# Shaping a nanobody against FlbT

The target is the flagellar biosynthesis repressor FlbT from Rhodospirillales.

Target sequence: MPLRLKLKPQEKIVIGNTVIENGSKSATFLIHSKSIILREKDIMQEEQANSPAKRIYYVSLLMYLSGSPEESKVHHPAFRELTRQFQEACPTPRAIELISIIGTRIFNEDFYGALKSARSLIEYEEKVLSEATKG

Starting nanobody: EVQLAESGGGLVEPGGSLRLSCAASGRTLNSSTSGWGRQAPGKQRELVATIIKFGQASYVDSVKGRFTISRDNAKNTVYLQMNSLKPEDTAVYYCNARRLRFGDVRLGSWGQGTQVTVSS

This is the structural model for those sequences.
């Protein structure tokens, strides 16, 4: 099934090694080939990965940007250790669920979906930390 | 831009050891994912080891337990300690530094390579 891609007016997106910029109107595209699809906000540099959830996101991004399944598998030990550390620090049912979803998507080579789930883990982490400082 | 210079290759007998070094210039390695790849004759380049800033080193199965990647940020240098070398490890070894850029998300810098030959 092709990937449905919605672009806002003037939105930029990476497809493969090419950046495209949408015109003045919203547009929808169907992407029939497997390719790297990233919005500017999806890119994280290593120095930006300054929390446990962001580190999980960063390693997932490295796997997505790998040139083959064999290259992405090199990052699996890092992913497993980072997720183990997160669960040790935050052993909630929600954290376990989100990490399981990320891992399943990586196993199925749904790296774009894994990144979306890893962003949800970042949002959850921020919520948990915010509530702890209030509490 | 980062420029990478590999060194430390050579001829070694099976069971021997070599330590490869990769000196970076231009930008520091402490904000980049670093790694080593190798290309044997007639084969495609394969990733061998990777190291990221927050502590995790990762290896392909064929070198796990024998090779150790490390990074010295003060010297802006990445190392690959290769122990218990086998003839199958014969290849040109390339170091890699990767900083993600919008519009060029797969581009990494690779060095010129250093030859490792394991032969009796």
């Amino acid at each position: 099934m092709p990937l449905r891609l919605k672009l806002k007016p003037q939105e930029k997106i990476v497809i493969g090694n090419t950046v495209i910029e949408n015109g003045s109107k919203s547009a929808t595209f169907l992407i029939h080939s497997k390719s790297i699809i990233l919005r500017e906000k999806d890119i994280m540099q290593e120095e930006q990965a300054n929390s446990p959830a962001k580190r999980i996101y960063y390693v997932s991004l490295l796997m997505y940007l790998s040139g083959s399944p064999e290259e992405s598998k090199v990052h699996h030990p890092a992913f497993r250790e980072l997720t183990r550390q997160f669960q040790e620090a935050c052993p909630t049912p929600r954290a376990i669920e989100l990490i399981s979803i990320i891992g399943t998507r990586i196993f199925n080579e749904d790296f774009y979906g894994a990144l979306k789930s890893a962003r949800s883990l970042i949002e959850y982490e921020e919520k948990v930390l915010s509530e702890a400082t209030k509490g | 831009e980062v420029q990478l210079a590999e060194s430390g290759g050579g001829l070694v007998e099976p069971g021997g050891s070599l330590r490869l070094s990769c000196a970076a210039s231009g930008r520091t390695l402490n904000s980049s994912t670093s790694g080593w790849g190798r290309q044997a004759p007639g084969k495609q380049r394969e990733l061998v080891a990777t190291i990221i800033k927050f502590g995790q080193a990762s290896y392909v199965d064929s070198v796990k337990g024998r090779f150790t990647i490390s990074r010295d940020n003060a010297k802006n240098t990445v190392y690959l300690q290769m122990n218990s070398l086998k003839p199958e490890d014969t290849a040109v070894y390339y170091c890699n530094a990767r900083r993600l850029r919008f519009g060029d998300v797969r581009l990494g810098s690779w060095g010129q390579g250093t030859q490792v030959t394991v032969s009796s």

All structures and binding effects here are predicted by computer; none is measured at the bench.

## CDR2 and CDR3 around the target's Q45 and E46

What happens with K53S, at a CDR2 lysine that lies against the target's E46 and hydrogen-bonds to it through the backbone? The design ranks better and becomes the parent, on which further mutations are made. Serine keeps the backbone bond and adds one from its side chain, although the binder's R71 loses a salt bridge to E46. A small hydroxyl probably fits this carboxylate more neatly than a long lysine.

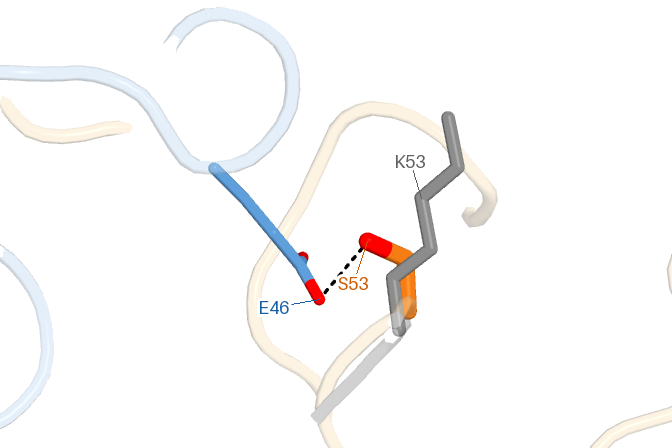
K53S beside target E46, with the old side chain gray, the new one orange and the target blue. The close-ups each come from a single predicted structure, whose polar contacts are dashed; only those that persist from model to model count as bonds in the text.

In CDR3, L100 touches the target's L61 and L65 and makes a backbone hydrogen bond to Q45. Does L100I matter? It is predicted to be tolerated, and the parent stays. Isoleucine retains those contacts and also reaches target I43, so this hydrophobic patch seems to accept either shape.

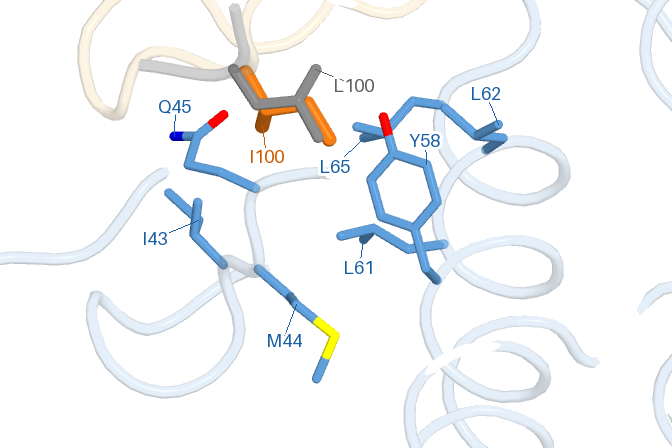
L100I among target I43, Q45, L61 and L65.

What about Q56E, which puts a charge on a CDR2 residue with no stable target contact in this parent? The ranking hardly moves, and glutamine remains. Glutamate finds no lasting partner either, which may explain the indifference.

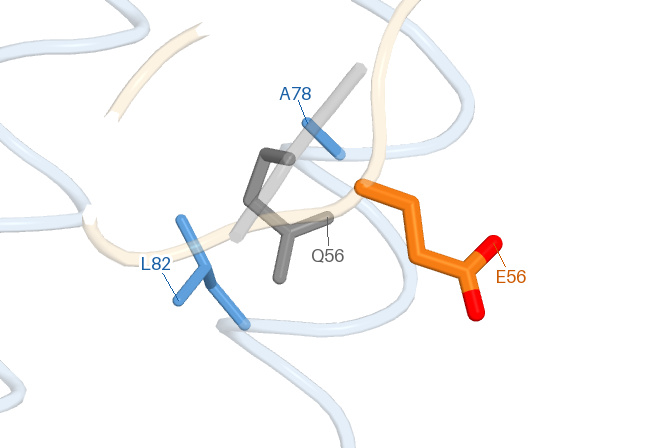
Q56E near target A78 and L82.

CDR3's R99 meets the target's Q45 and pairs with E47, while F102 rests on the target's strand residues K12, I13, V14 and V19, plus R39 and E40. How does R99K+F102M fare? It ranks about level and is not carried forward. Lysine preserves the salt bridge, and methionine covers much of the same patch, dropping V19 and R39 but adding I43. Keeping the charge at one site and hydrophobic bulk at the other appears sufficient.

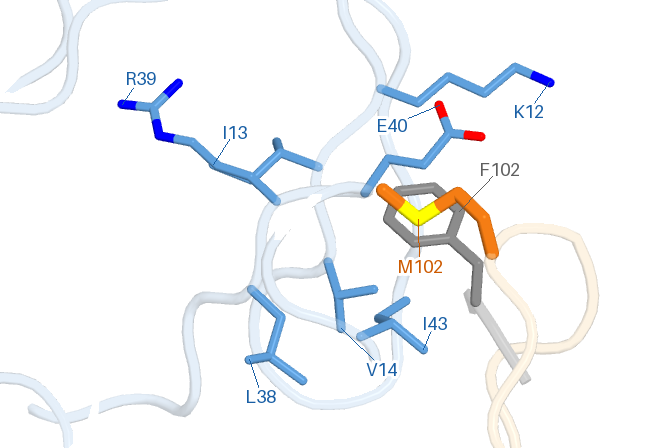
F102M against target K12, I13, V14, E40 and I43.

## The target's helical face and strand patch

What do you expect from S31I+I52F, where CDR1's S31 grazes the target's E46 and E47, and CDR2's I52 leans on E46? The pair brings a predicted gain and becomes the parent. I31 has no steady partner here, whereas F52 spans target E46, Y58, V59 and L62. The binder's R98 also gains a salt bridge to E46. The ring plausibly fills space against the helix, though this round cannot separate the two mutations.

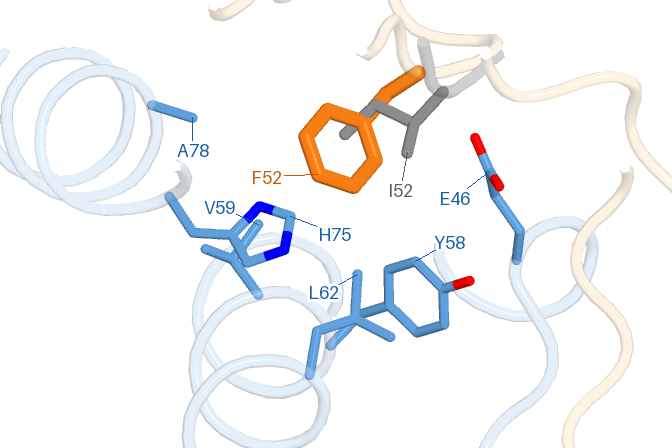
I52F facing target E46, Y58, V59 and L62.

In CDR3, R98 now contacts target E46 and L62, F102 covers the strand patch, and R106 touches target L65 and hydrogen-bonds to its backbone. Where does R98L+F102D+R106I land? It underperforms in silico, so the parent stands. L98 only brushes L62, D102 leaves the patch and grazes target Q45, and I106 holds nothing steadily. Lost polar bonds and lost aromatic packing could both contribute.

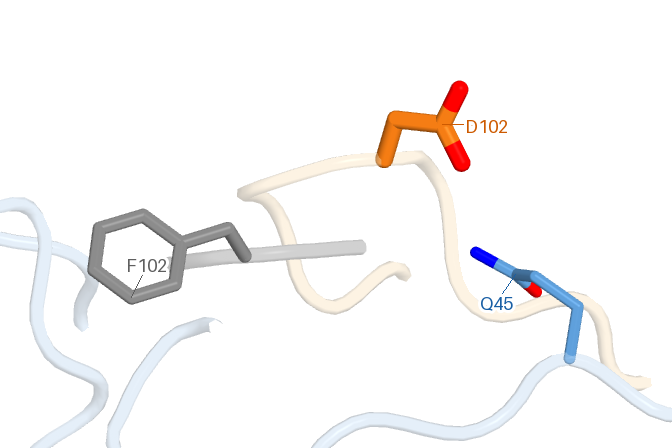
F102D near target Q45, with the old binder overlaid on the new pose.

What if F52Q+Q56F moves the ring along CDR2, from a position touching target E46, Y58, V59 and L62 to one now touching A78 and E81? The result is a predicted loss, and the pair is dropped. F56 keeps its predecessor's contacts and adds target L82, but Q52 merely skims the surface, and the binder's R98 loses its salt bridge. Packing at 56 apparently cannot replace packing at 52.

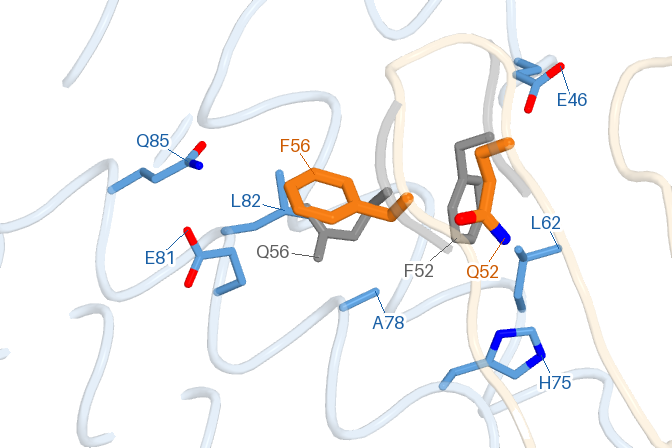
F52Q+Q56F with target E46, L62, H75, A78, E81 and L82.

How does R98Y do alone, replacing the CDR3 arginine that pairs with target E46 and lies against L62? It ranks worse, and arginine stays. Tyrosine still contacts L62 but cannot form the salt bridge, suggesting that positive charge is useful here.

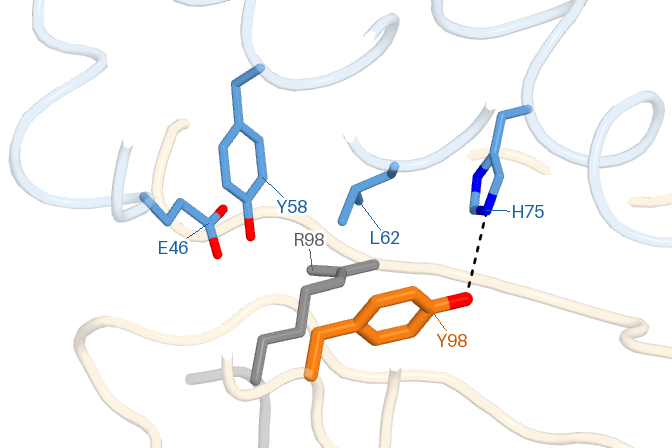
R98Y among target E46, Y58, L62 and H75.

## CDR3 and the target's I43

CDR2's A57 has no regular target contact, while CDR3's L100 meets target Q45, L61, L62 and L65. What comes of A57T+L100I? It outperforms the parent in silico and replaces it. I100 again adds target I43, T57 finds no steady partner, and the neighboring binder residue S58 gains a hydrogen bond to the backbone of target A78. Since L100I alone is neutral in an earlier parent, threonine may help by adjusting CDR2, but it is not tested separately.

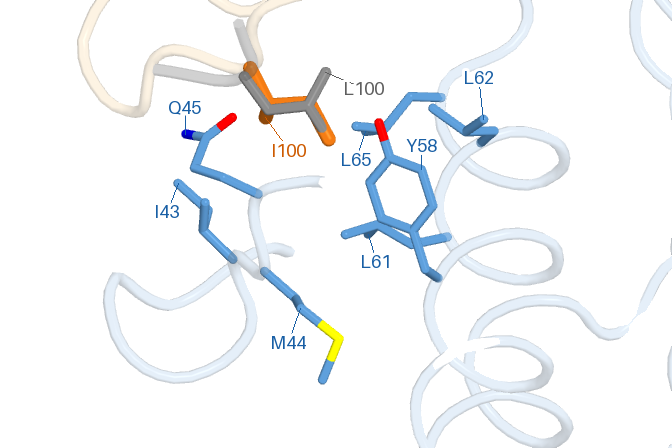
L100I beside target I43, Q45, L61, L62 and L65.

And F54E+R98Y+F102W? In the parent, CDR2's F54 touches target E46, R55 and L82, while CDR3's R98 touches L62 and F102 covers the strand patch and I43. The predicted loss is large, and none of the three is kept. E54 scarcely reaches E46 and R55, Y98 stays on L62, and W102 retains the patch except V19. Nearby, the binder's Q56 and S58 lose contacts. Removing the ring at 54 is a plausible cause, but R98Y is already unfavorable alone, and tryptophan's share is unknown.

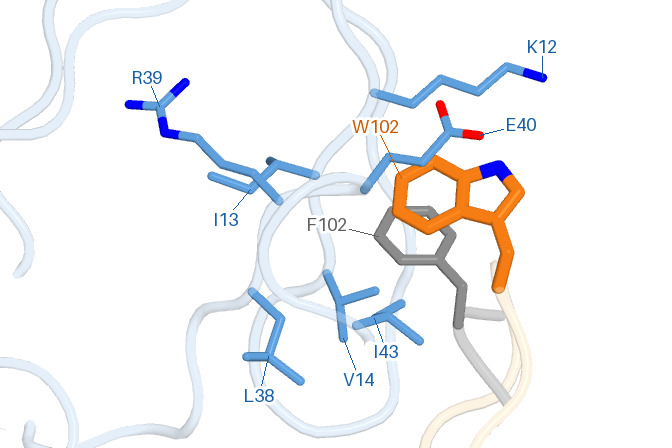
F102W against target K12, I13, V14, R39, E40 and I43.

CDR1's S32 only brushes target E46, and CDR3's R101 and G103 graze target I43 and V19, respectively. Does S32Y+R101S+G103E make a difference? It is predicted to be advantageous and becomes the parent. All three new residues remain marginal, with S101 also skimming target Q45, while the binder's R98 gains a hydrogen bond to the backbone of target L65. The mutated residues' own contacts do not explain the gain.

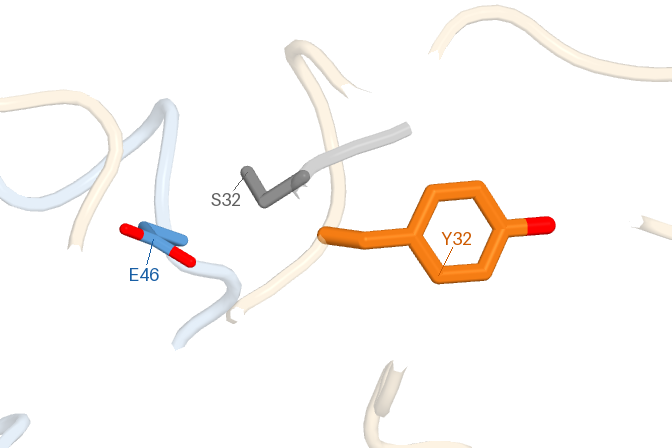
S32Y near target E46.

What does I100V do, shortening the CDR3 residue that sits on target I43, L61, L62 and L65 and bonds to Q45? The prediction is essentially unchanged, and isoleucine stays. Valine keeps only I43 and L65, so this site seems forgiving among branched hydrophobic residues.

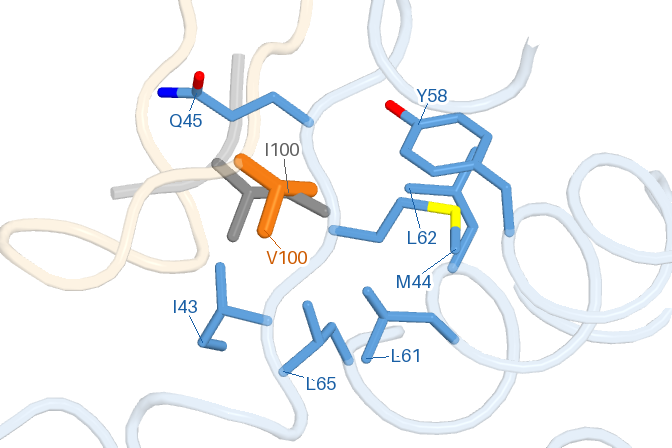
I100V among target I43, Q45, L61, L62 and L65.

## CDR1 and the aromatic contacts

CDR1's T33 hydrogen-bonds to target E46 and Y58 and touches L62. How does the much longer side chain of T33R fare? It ranks better and is carried forward. Arginine keeps the backbone bond to E46 and the L62 contact, trading threonine's side-chain bonds for one to target H75. The binder's F52 also meets H75, in place of T50. The extra reach probably helps tie CDR1 to that helix.

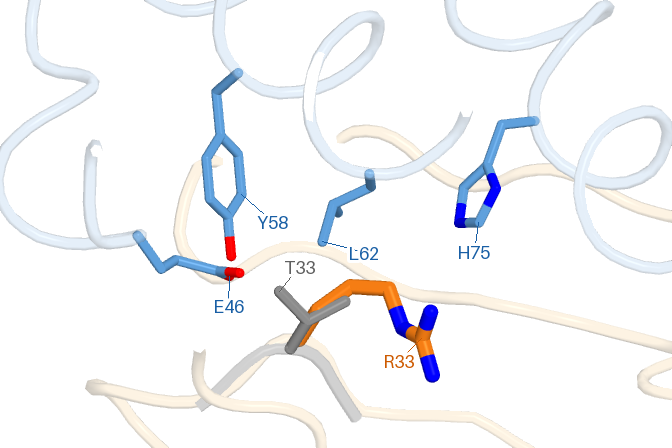
T33R with target E46, Y58, L62 and H75.

What follows from Y32F+I51L, given that CDR1's Y32 just skims target E46 and CDR2's I51 has no stable partner? Neither gain nor loss is predicted, and the parent is retained. Both new residues only graze E46, as might be expected of conservative mutations at the margin.

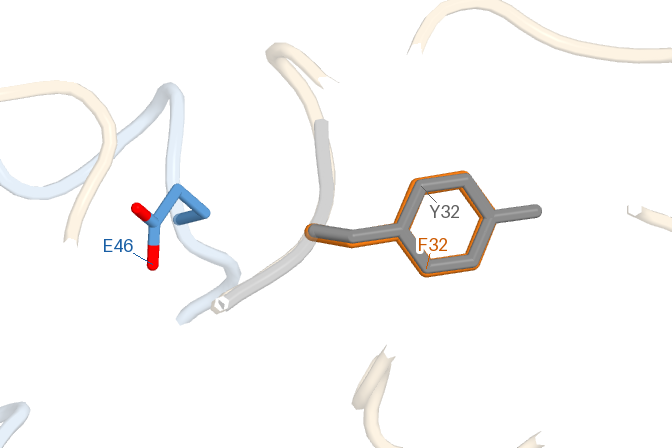
Y32F near target E46.

CDR2's F54 now rests on target A49, R55, Y58 and L82, and CDR3's F102 still covers the strand patch. What is your guess for F54L+F102S? It is predicted to be severely damaging and is set aside. The binder shifts on the target: L54 meets E46, Y58 and L62, while S102 touches and hydrogen-bonds to E40 alone. The binder's R33 loses its hold on L62 and H75. The rings likely help fix the binding orientation, though their individual roles are unresolved.

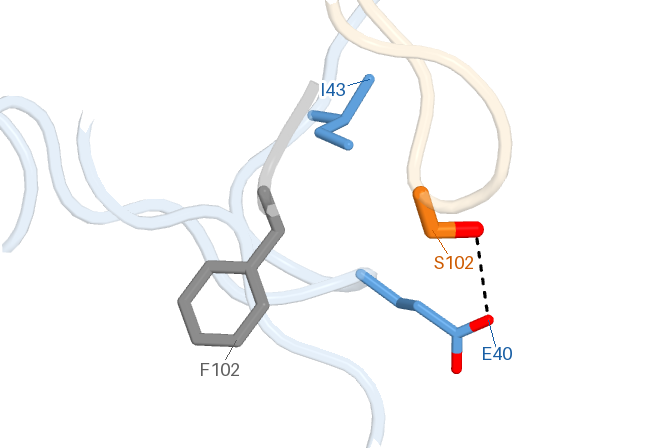
F102S near target E40 and I43, with the old binder overlaid on the new pose.

## The interface as a whole

The best design carries S31I+S32Y+T33R+I52F+K53S+A57T+L100I+R101S+G103E and ranks far better in silico than the start.

Its sequence: EVQLAESGGGLVEPGGSLRLSCAASGRTLNIYRSGWGRQAPGKQRELVATIFSFGQTSYVDSVKGRFTISRDNAKNTVYLQMNSLKPEDTAVYYCNARRISFEDVRLGSWGQGTQVTVSS

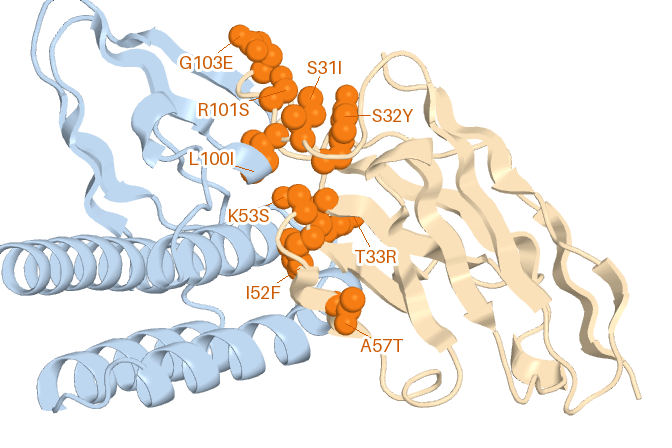
The final complex, with the target pale blue, the binder pale orange and side chains that differ from the start as orange spheres.

So what does FlbT want from a binder? The predictions favor hydrophobic coverage of two surfaces. On the target's helical face, they favor rings at binder positions 52 and 54, against Y58, V59, L62 and L82. On the strand patch around target I13 and V14, they favor a large nonpolar residue at 102: phenylalanine, or methionine as tried alongside R99K. Between these surfaces, binder position 100 accepts leucine, isoleucine or valine against target L65.

Among polar contacts, the predictions favor serine at 53 for target E46, arginine at 33 for target H75, and arginine at 98, whose partner varies between models. Either arginine or lysine at 99 pairs with target E47.

The changes to avoid are removing the charge at 98 and replacing the rings at 52, 54 or 102 with small or polar side chains, although the evidence on those rings comes entirely from combined mutations.